Edits to a nanobody against a DUF551 domain-containing protein

The target was a DUF551 domain-containing protein, modelled with this sequence: MENRWIPVSEKMPEERDSMFAKFKGTSKWKEAMFEKISKDVLVTILFKQSLFVQSAHTVDGKWKNDLLKLGGKVVAWMPLPEPYKEK

The starting nanobody, numbered sequentially along its chain, was: QVQLVESGGGLVQPGRSLRLSCAASGYISSSSTLAWYRQAPGKQRELVASIFDNGFKFYADSVKGRFTISRDNGKNTVYLQMNSLKPEDTAVYYCNVVSMDYWGQGTQVTVSS

Here is the predicted structure of the unmutated complex.
Amino acid sequence: MENRWIPVSEKMPEERDSMFAKFKGTSKWKEAMFEKISKDVLVTILFKQSLFVQSAHTVDGKWKNDLLKLGGKVVAWMPLPEPYKEK
Amino acid sequence: QVQLVESGGGLVQPGRSLRLSCAASGYISSSSTLAWYRQAPGKQRELVASIFDNGFKFYADSVKGRFTISRDNGKNTVYLQMNSLKPEDTAVYYCNVVSMDYWGQGTQVTVSS
């Protein structure tokens, strides 16, 4: 797969069931829980007219990253590369 | 990948306390959900406690009232305070950032007379 930025308007990261998904619809469900979560990915965040690269993930279709709390917006993402490995 | 190193386990008598630490080798966003799991021999790994990005804490029924999860964002560290330990708490304890698929070696907790 080629590494390219994927606009959020084109596609969102795939999500998997969280460990809390089994509680959905039961008395054990709490407000902070979530059904679905993505793996960490690289994101481009637009914040105060500047673009930043950070990591983030989604929870129930919504982005989680500290700059979003300050008014940033995720505009694109791509999968995290595998770590560099020396021989 | 961020490496997580668990520590603080040991052999203790029932009724005693232990404090587990989990140190991360890299940055962990304050927007991440963090969790402690445990696995006893021959059993599946089970969720013990979680701390969510808004500070809410979840505990398994078997540990509620005895265990406390906390985090120190300045040190990339998660803690599990375990009070009133019982033999049933014997397990390898693991910490995990929920959005990651990485598991460390864990730290052994043994509660025995």
């Amino acid at each position: 797969m080629e590494n390219r930025w994927i606009p959020v308007s084109e596609k969102m990261p795939e999500e998997r069931d969280s460990m809390f998904a089994k509680f959905k619809g039961t008395s054990k469900w709490k407000e902070a829980m979530f059904e679905k979560i993505s793996k960490d990915v690289l994101v481009t965040i637009l914040f105060k007219q500047s673009l930043f690269v950070q990591s983030a993930h989604t929870v129930d279709g919504k982005w989680k990253n500290d700059l979003l709390k300050l008014g940033g917006k995720v505009v694109a993402w791509m999968p995290l590369p595998e770590p560099y490995k020396e021989k | 990948q961020v490496q997580l190193v668990e520590s603080g386990g040991g052999l203790v008598q029932p009724g005693r306390s232990l404090r587990l630490s989990c140190a991360a080798s890299g940055y962990i966003s304050s927007s991440s959900t963090l969790a402690w799991y445990r696995q006893a021999p021959g059993k599946q790994r089970e969720l013990v406690a979680s701390i969510f990005d808004n500070g809410f804490k979840f505990y398994a029924d078997s540990v509620k009232g005895r265990f406390t999860i906390s985090r120190d964002n300045g040190k990339n560290t998660v803690y599990l305070q375990m009070n009133s330990l019982k033999p049933e708490d014997t397990a390898v304890y693991y910490c995990n950032v929920v959005s990651m698929d990485y598991w460390g070696q864990g730290t052994q907790v043994t509660v025995s007379s």

All structures and outcomes below were computed from models of the binding interface rather than measured.

The first mutant carried D101G in CDR3, where binder Asp101 had formed a salt bridge with target Lys39. It ranked about the same as the starting design, which remained the incumbent, or best design so far. Glycine made no steady contact, suggesting that this bridge contributed little on balance, as is common for charge pairs exposed to water.

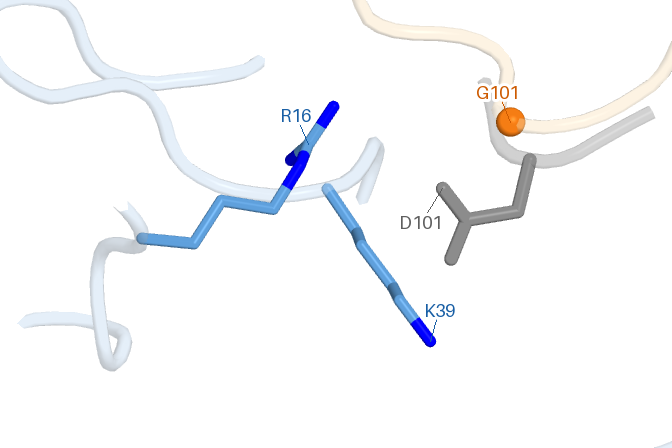
D101G beside target Arg16 and Lys39, with the old side chain gray, the new one orange and target residues blue. These views use one predicted model apiece and draw its polar contacts as dashes; the text goes by what most predictions agree on, which may be fewer bonds.

F56L changed a CDR2 phenylalanine that lay against target Lys30 and Ala32. Predicted affinity was essentially unchanged, and the edit was not kept. Leucine reached only Ala32, so a smaller hydrophobic side chain appeared sufficient in this setting.

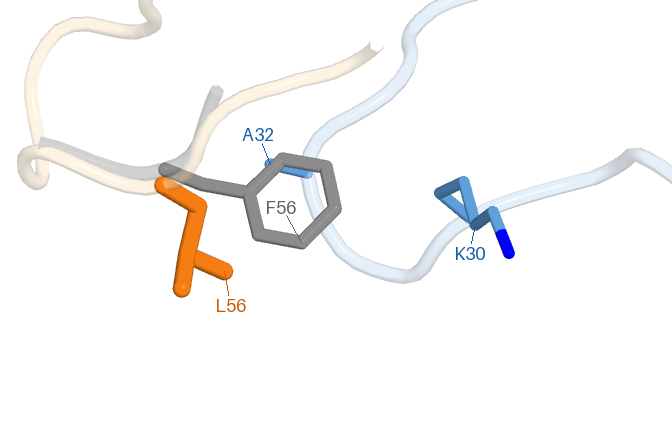
F56L with target Lys30 and Ala32.

S29I replaced a CDR1 serine that hydrogen-bonded to target Asp66. The mutant ranked worse than the incumbent. It could not be placed reliably on the target, leaving no contacts to show whether the missing hydroxyl or the added branched bulk mattered.

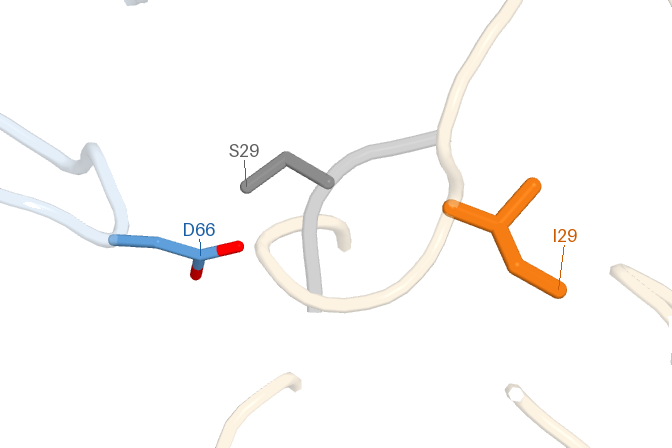
S29I superimposed on the incumbent's pose, near target Asp66.

The next mutant combined L34M+D53E+V98P+S99V. Binder Leu34 had no steady contact, and Asp53 paired with target Lys64. In CDR3, Val98 touched target Met19 and Phe34 and bonded to Arg16 through its backbone, while Ser99 touched target Ile37 and His57 and hydrogen-bonded to Asp40. The combination was expected to reduce affinity. Pro98 preserved the valine's contacts, but Glu53 lost the salt bridge, and Val99 lost the Asp40 bond while gaining a backbone bond to Arg16. CDR1 also gave up bonds to target Asp66. The polar losses may have outweighed new packing on target Met19 and Phe20, although no edit was isolated.

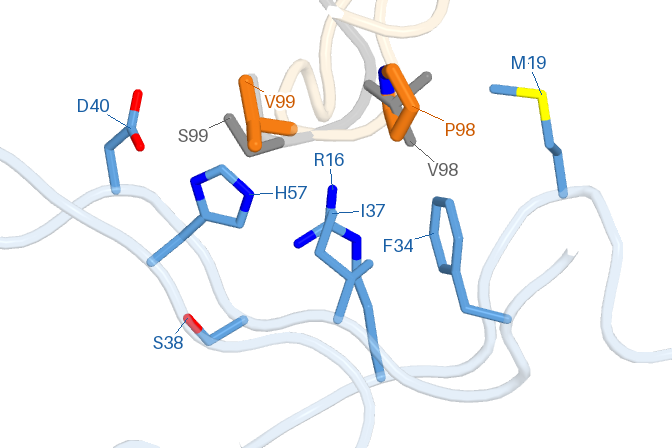
S99V and V98P with target Arg16, Met19, Asp40 and His57.

F52R altered a CDR2 ring that rested against target Phe20, Ala32, Met33 and Phe34. This mutant was a better predicted binder and became the incumbent. Arg52 still lay against Phe34 and added a hydrogen bond to the backbone of Ala32. Binder Phe56 gained contact with target Met33, and binder Leu47 shifted from Phe20 to Met19. Arginine probably suited the site because its long stem can pack while its tip donates hydrogen bonds, evidently enough to offset the nearby positive charge of target Lys64.

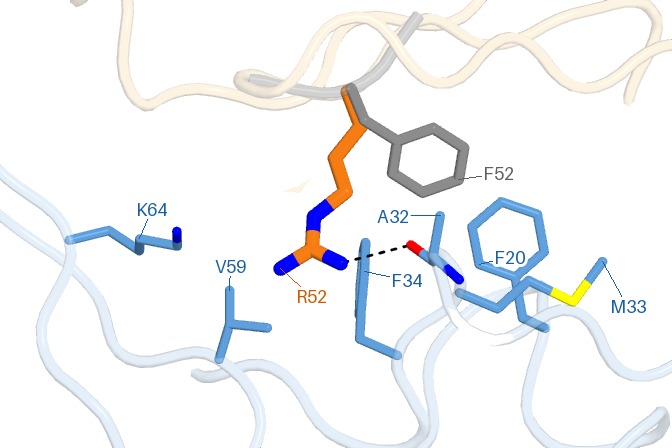
F52R among target Phe20, Ala32, Met33, Phe34 and Lys64.

S31Y changed a CDR1 serine that sat against target Lys64 and Asn65 and bonded to Asp66 through both backbone and side chain. It ranked worse than the incumbent. Tyrosine spread across those residues and target Lys69 without making the hydrogen bonds, and neighbouring binder Ser30 lost bonds too. Broader packing seemed a poor substitute for a close polar fit.

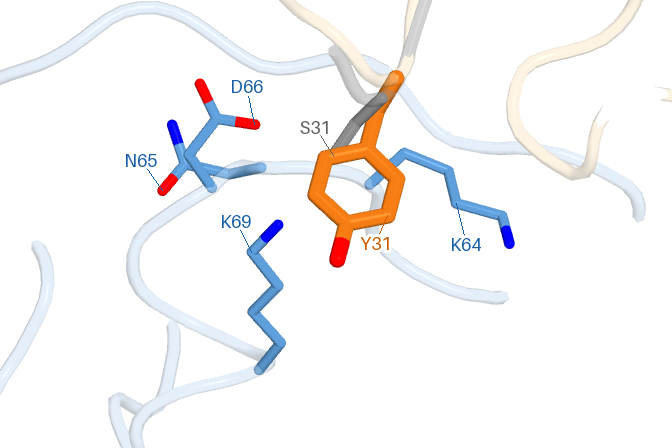
S31Y with target Lys64, Asn65, Asp66 and Lys69.

S30N+S31P+R52W+F58N spanned CDR1 and CDR2. Both serines had bonded to target Asp66, Arg52 had bonded to the target's Ala32 backbone, and Phe58 had contacted target Phe20, Phe23 and Met33. The result was a far poorer predicted binder. No dependable binding mode emerged, so the cause was unresolved, although proline cannot donate the hydrogen bonds that serine can.

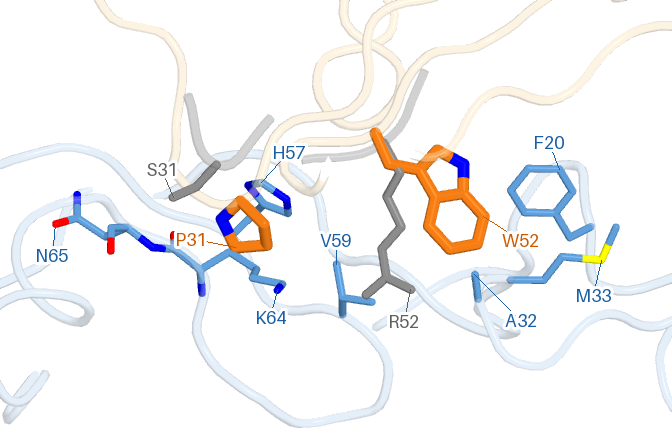
R52W and S31P overlaid on the incumbent's pose, near target Ala32, Met33, Lys64 and Asn65.

S32R lengthened a CDR1 residue that had only grazed target His57. The edit was expected to reduce affinity and was set aside. Arg32 formed a salt bridge with target Asp40 and a hydrogen bond to target Ser55, but binder Ser30 and Ser31 both lost bonding to target Asp66. In this version of the loop, accommodating arginine apparently cost more than its new contacts returned.

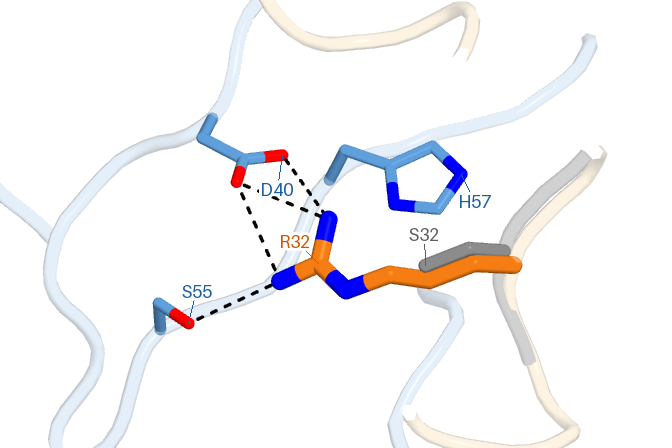
S32R with target Asp40, Ser55 and His57.

S99Y replaced the CDR3 serine that, in the incumbent, touched target His57 and held Asp40 through both side-chain and backbone-to-backbone hydrogen bonds. The mutant ranked far worse. Tyrosine leaned on Asp40 and His57 without those bonds, and its backbone bonded to target Arg16 instead. The ring was probably too large to let the two backbones pair.

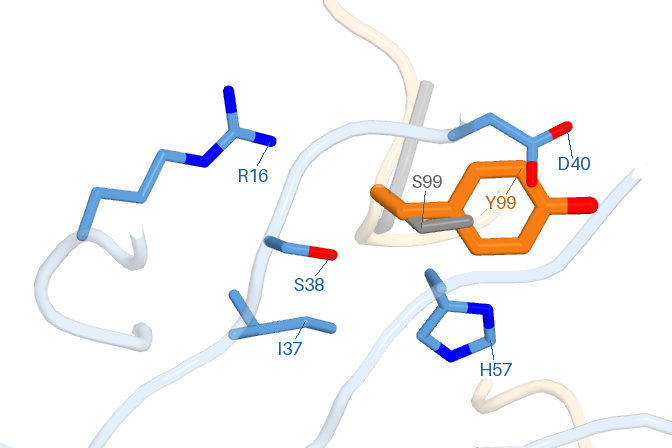
S99Y beside target Arg16, Asp40 and His57.

In N54H+V98F+S99I+Y102H, the outer edits changed Asn54, which barely reached target Ala32, and Tyr102, which had no steady partner. Val98 had contacted target Arg16, Met19 and Ile37, and Ser99 had bonded to target Asp40. A large reduction in affinity was predicted. The mutant's position on the target was uncertain, so crowding by the enlarged CDR3 side chains remained only a possible explanation.

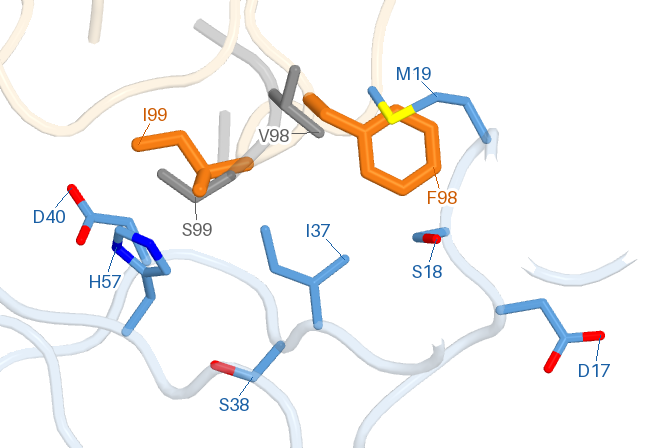
S99I and V98F with target Met19, Ile37, Asp40 and His57.

T33W+R52V+V98W+D101E altered Thr33 and Arg52, both against target Phe34, along with Val98 beside target Met19 and Ile37, and Asp101, which paired with target Arg16 and Lys39. It ranked far worse than the incumbent. The modelled complex was too uncertain to assign contacts. The tryptophans may have overfilled the space around Phe34 and Met19, but their effect could not be separated from that of the other edits.

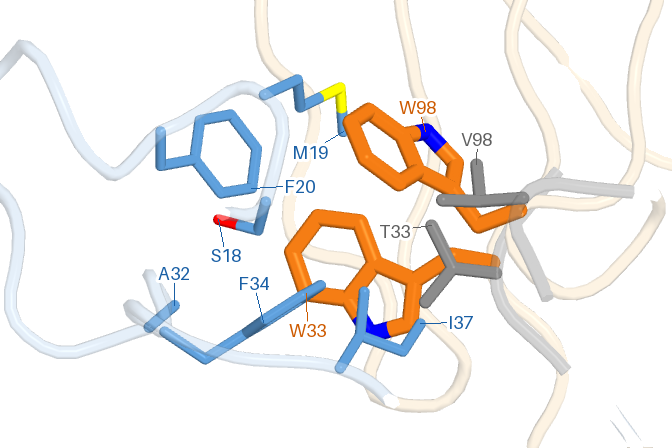
V98W and T33W near target Met19, Phe20, Phe34 and Ile37.

S29F+S32R+N54T+V98P involved all three loops. Ser29 had bonded to target Asp66, Ser32 and Asn54 had brushed target His57 and Ala32 respectively, and Val98 had contacted target Arg16, Met19 and Ile37. Together the edits were expected to enhance affinity, and all were carried forward. Arg32 paired with target Asp40, bonded to Ser55 and lay against His57. Phe29 had no steady contact, Thr54 skimmed target Lys64, and Pro98 kept its Arg16 and Met19 contacts. Binder Tyr27 and the Ser30 backbone released Asp66, but Ser31 kept the bond it had lost with S32R alone. The accompanying edits may thus have let arginine reach Asp40 at less cost, although no single edit could be credited.

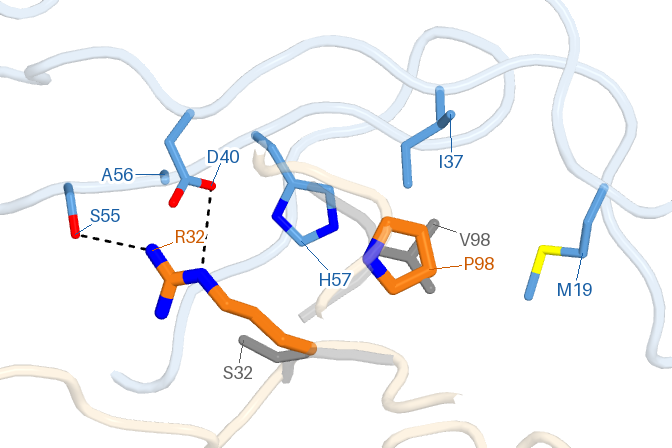
V98P and S32R with target Met19, Ile37, Asp40, Ser55 and His57.

P98A changed the newly installed proline, which touched target Met19 and bonded through its backbone to target Arg16. The mutant ranked better and became the incumbent. Alanine kept the backbone bond and gave up Met19, while binder Tyr27 and Phe56 gained packing against target Asp40 and Phe20 respectively. A small, less constrained residue may have allowed the other loops to settle closer.

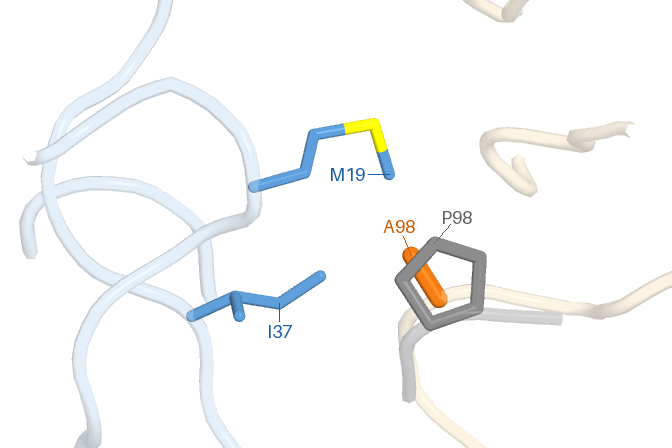
P98A beside target Met19 and Ile37.

S31G+R32K+F56S+F58I changed Ser31, bonded to target Asp66, and Arg32, bonded to target Asp40 and Ser55, together with the phenylalanines covering the target patch around Phe20 and Met33. This was a far poorer predicted binder. Gly31 and Ser56 made only glancing contacts, and Lys32 kept the salt bridge without the Ser55 bond. Ile58 still packed but missed target Phe23, and the binder's own Lys64 came near the like charge of target Lys30. Polar and hydrophobic losses probably added together.

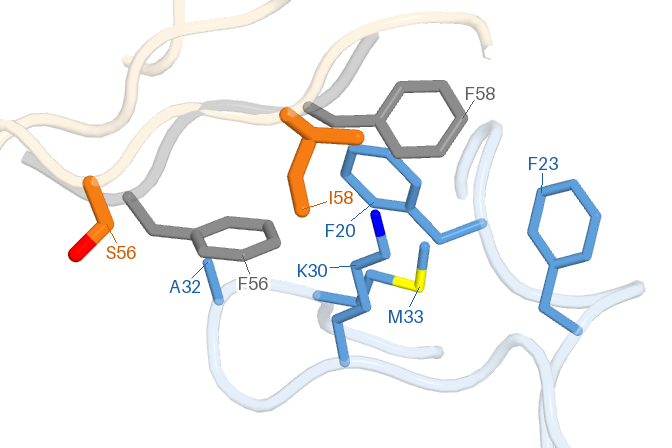
F58I and F56S with target Phe20, Phe23, Lys30, Ala32 and Met33.

S99D put a carboxylate in place of the hydroxyl that bonded to target Asp40, beside His57. It was expected to reduce affinity greatly. Asp99 lay instead against target Ser18 and Ile37 and bonded to Arg16 and the Met19 backbone. Binder Arg32, Ala98 and Asp101 lost their respective bonds to target Ser55, Arg16 and Lys39. Repulsion from Asp40 likely displaced CDR3 and disturbed its surroundings.

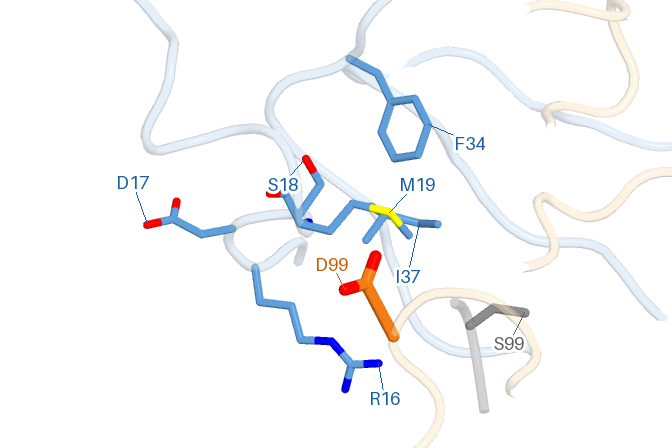
S99D near target Arg16, Ser18, Met19 and Ile37, with the incumbent laid onto the mutant's pose.

S31D+T33P+S50M+S99T replaced Ser31 and Ser99, the partners of target Asp66 and Asp40, and Thr33 and Ser50, which touched target Phe34 and Met19. The mutant ranked far worse. Pro33 and Met50 widened their hydrophobic contacts, and Thr99 preserved the Asp40 bonds. Asp31, however, faced Asp66 with a like charge, and binder Ser30 also lost its bond there. That repulsion was the most plausible cause, though it was not tested alone.

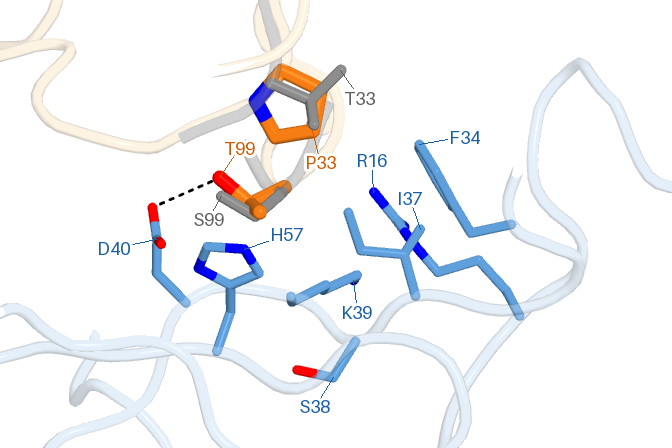
S99T and T33P with target Phe34, Ile37, Lys39, Asp40 and His57.

F58G removed the CDR2 ring that contacted target Phe20, Phe23 and Met33. The mutant was a poorer predicted binder, and the incumbent was retained. Glycine made no steady contact, suggesting that covering this hydrophobic patch had contributed to predicted affinity.

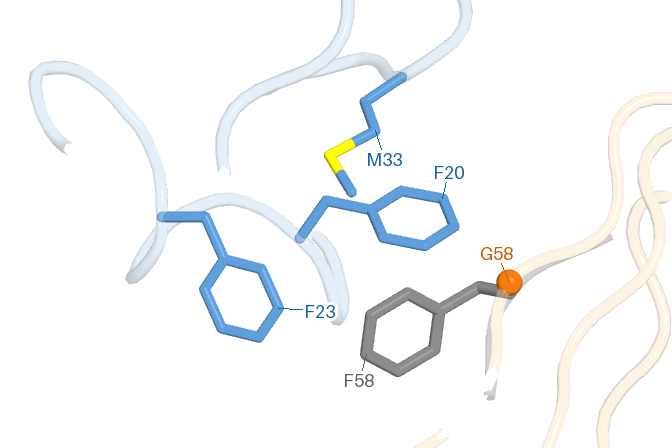
F58G beside target Phe20, Phe23 and Met33.

The best design overall was the incumbent established by P98A, which differed from the start by S29F+S32R+F52R+N54T+V98A. It ranked far better than the starting nanobody, and its interface was predicted with confidence. Its sequence was: QVQLVESGGGLVQPGRSLRLSCAASGYIFSSRTLAWYRQAPGKQRELVASIRDTGFKFYADSVKGRFTISRDNGKNTVYLQMNSLKPEDTAVYYCNVASMDYWGQGTQVTVSS

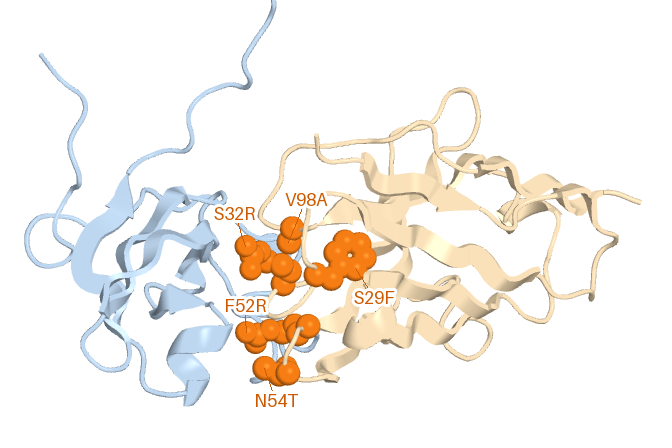
The final complex, with the target pale blue, the binder pale orange and side chains that differ from the start as orange spheres.

The predictions favored a binder that met the target's Asp66 and Asp40 with small, neutral hydrogen-bonding residues. Binder Ser30 and Ser31 served Asp66, while Ser99 engaged Asp40 through both hydroxyl and backbone. Arginine at binder position 32 added bonds to target Asp40 and Ser55, but was favored only in company with other edits. At position 98, alanine was preferred to proline and sufficed to keep the backbone bond to target Arg16.

On the target's hydrophobic surface, the predictions favored a large nonpolar residue such as phenylalanine at binder position 58, and arginine at 52, where it could both pack against target Phe34 and bond to the target backbone. Binder positions 56 and 101 seemed more tolerant, accepting leucine and glycine respectively in the starting design. The changes to avoid were bulky rings or negative charges at positions 31 and 99, and removal of the side chain at 58. Aromatic residues at 98 were also suspect, although they, like aspartate at 31, were tried only in combinations. Added contacts generally did not improve predicted affinity when they came at the expense of the hydrogen bonds made by binder Ser31 or Ser99.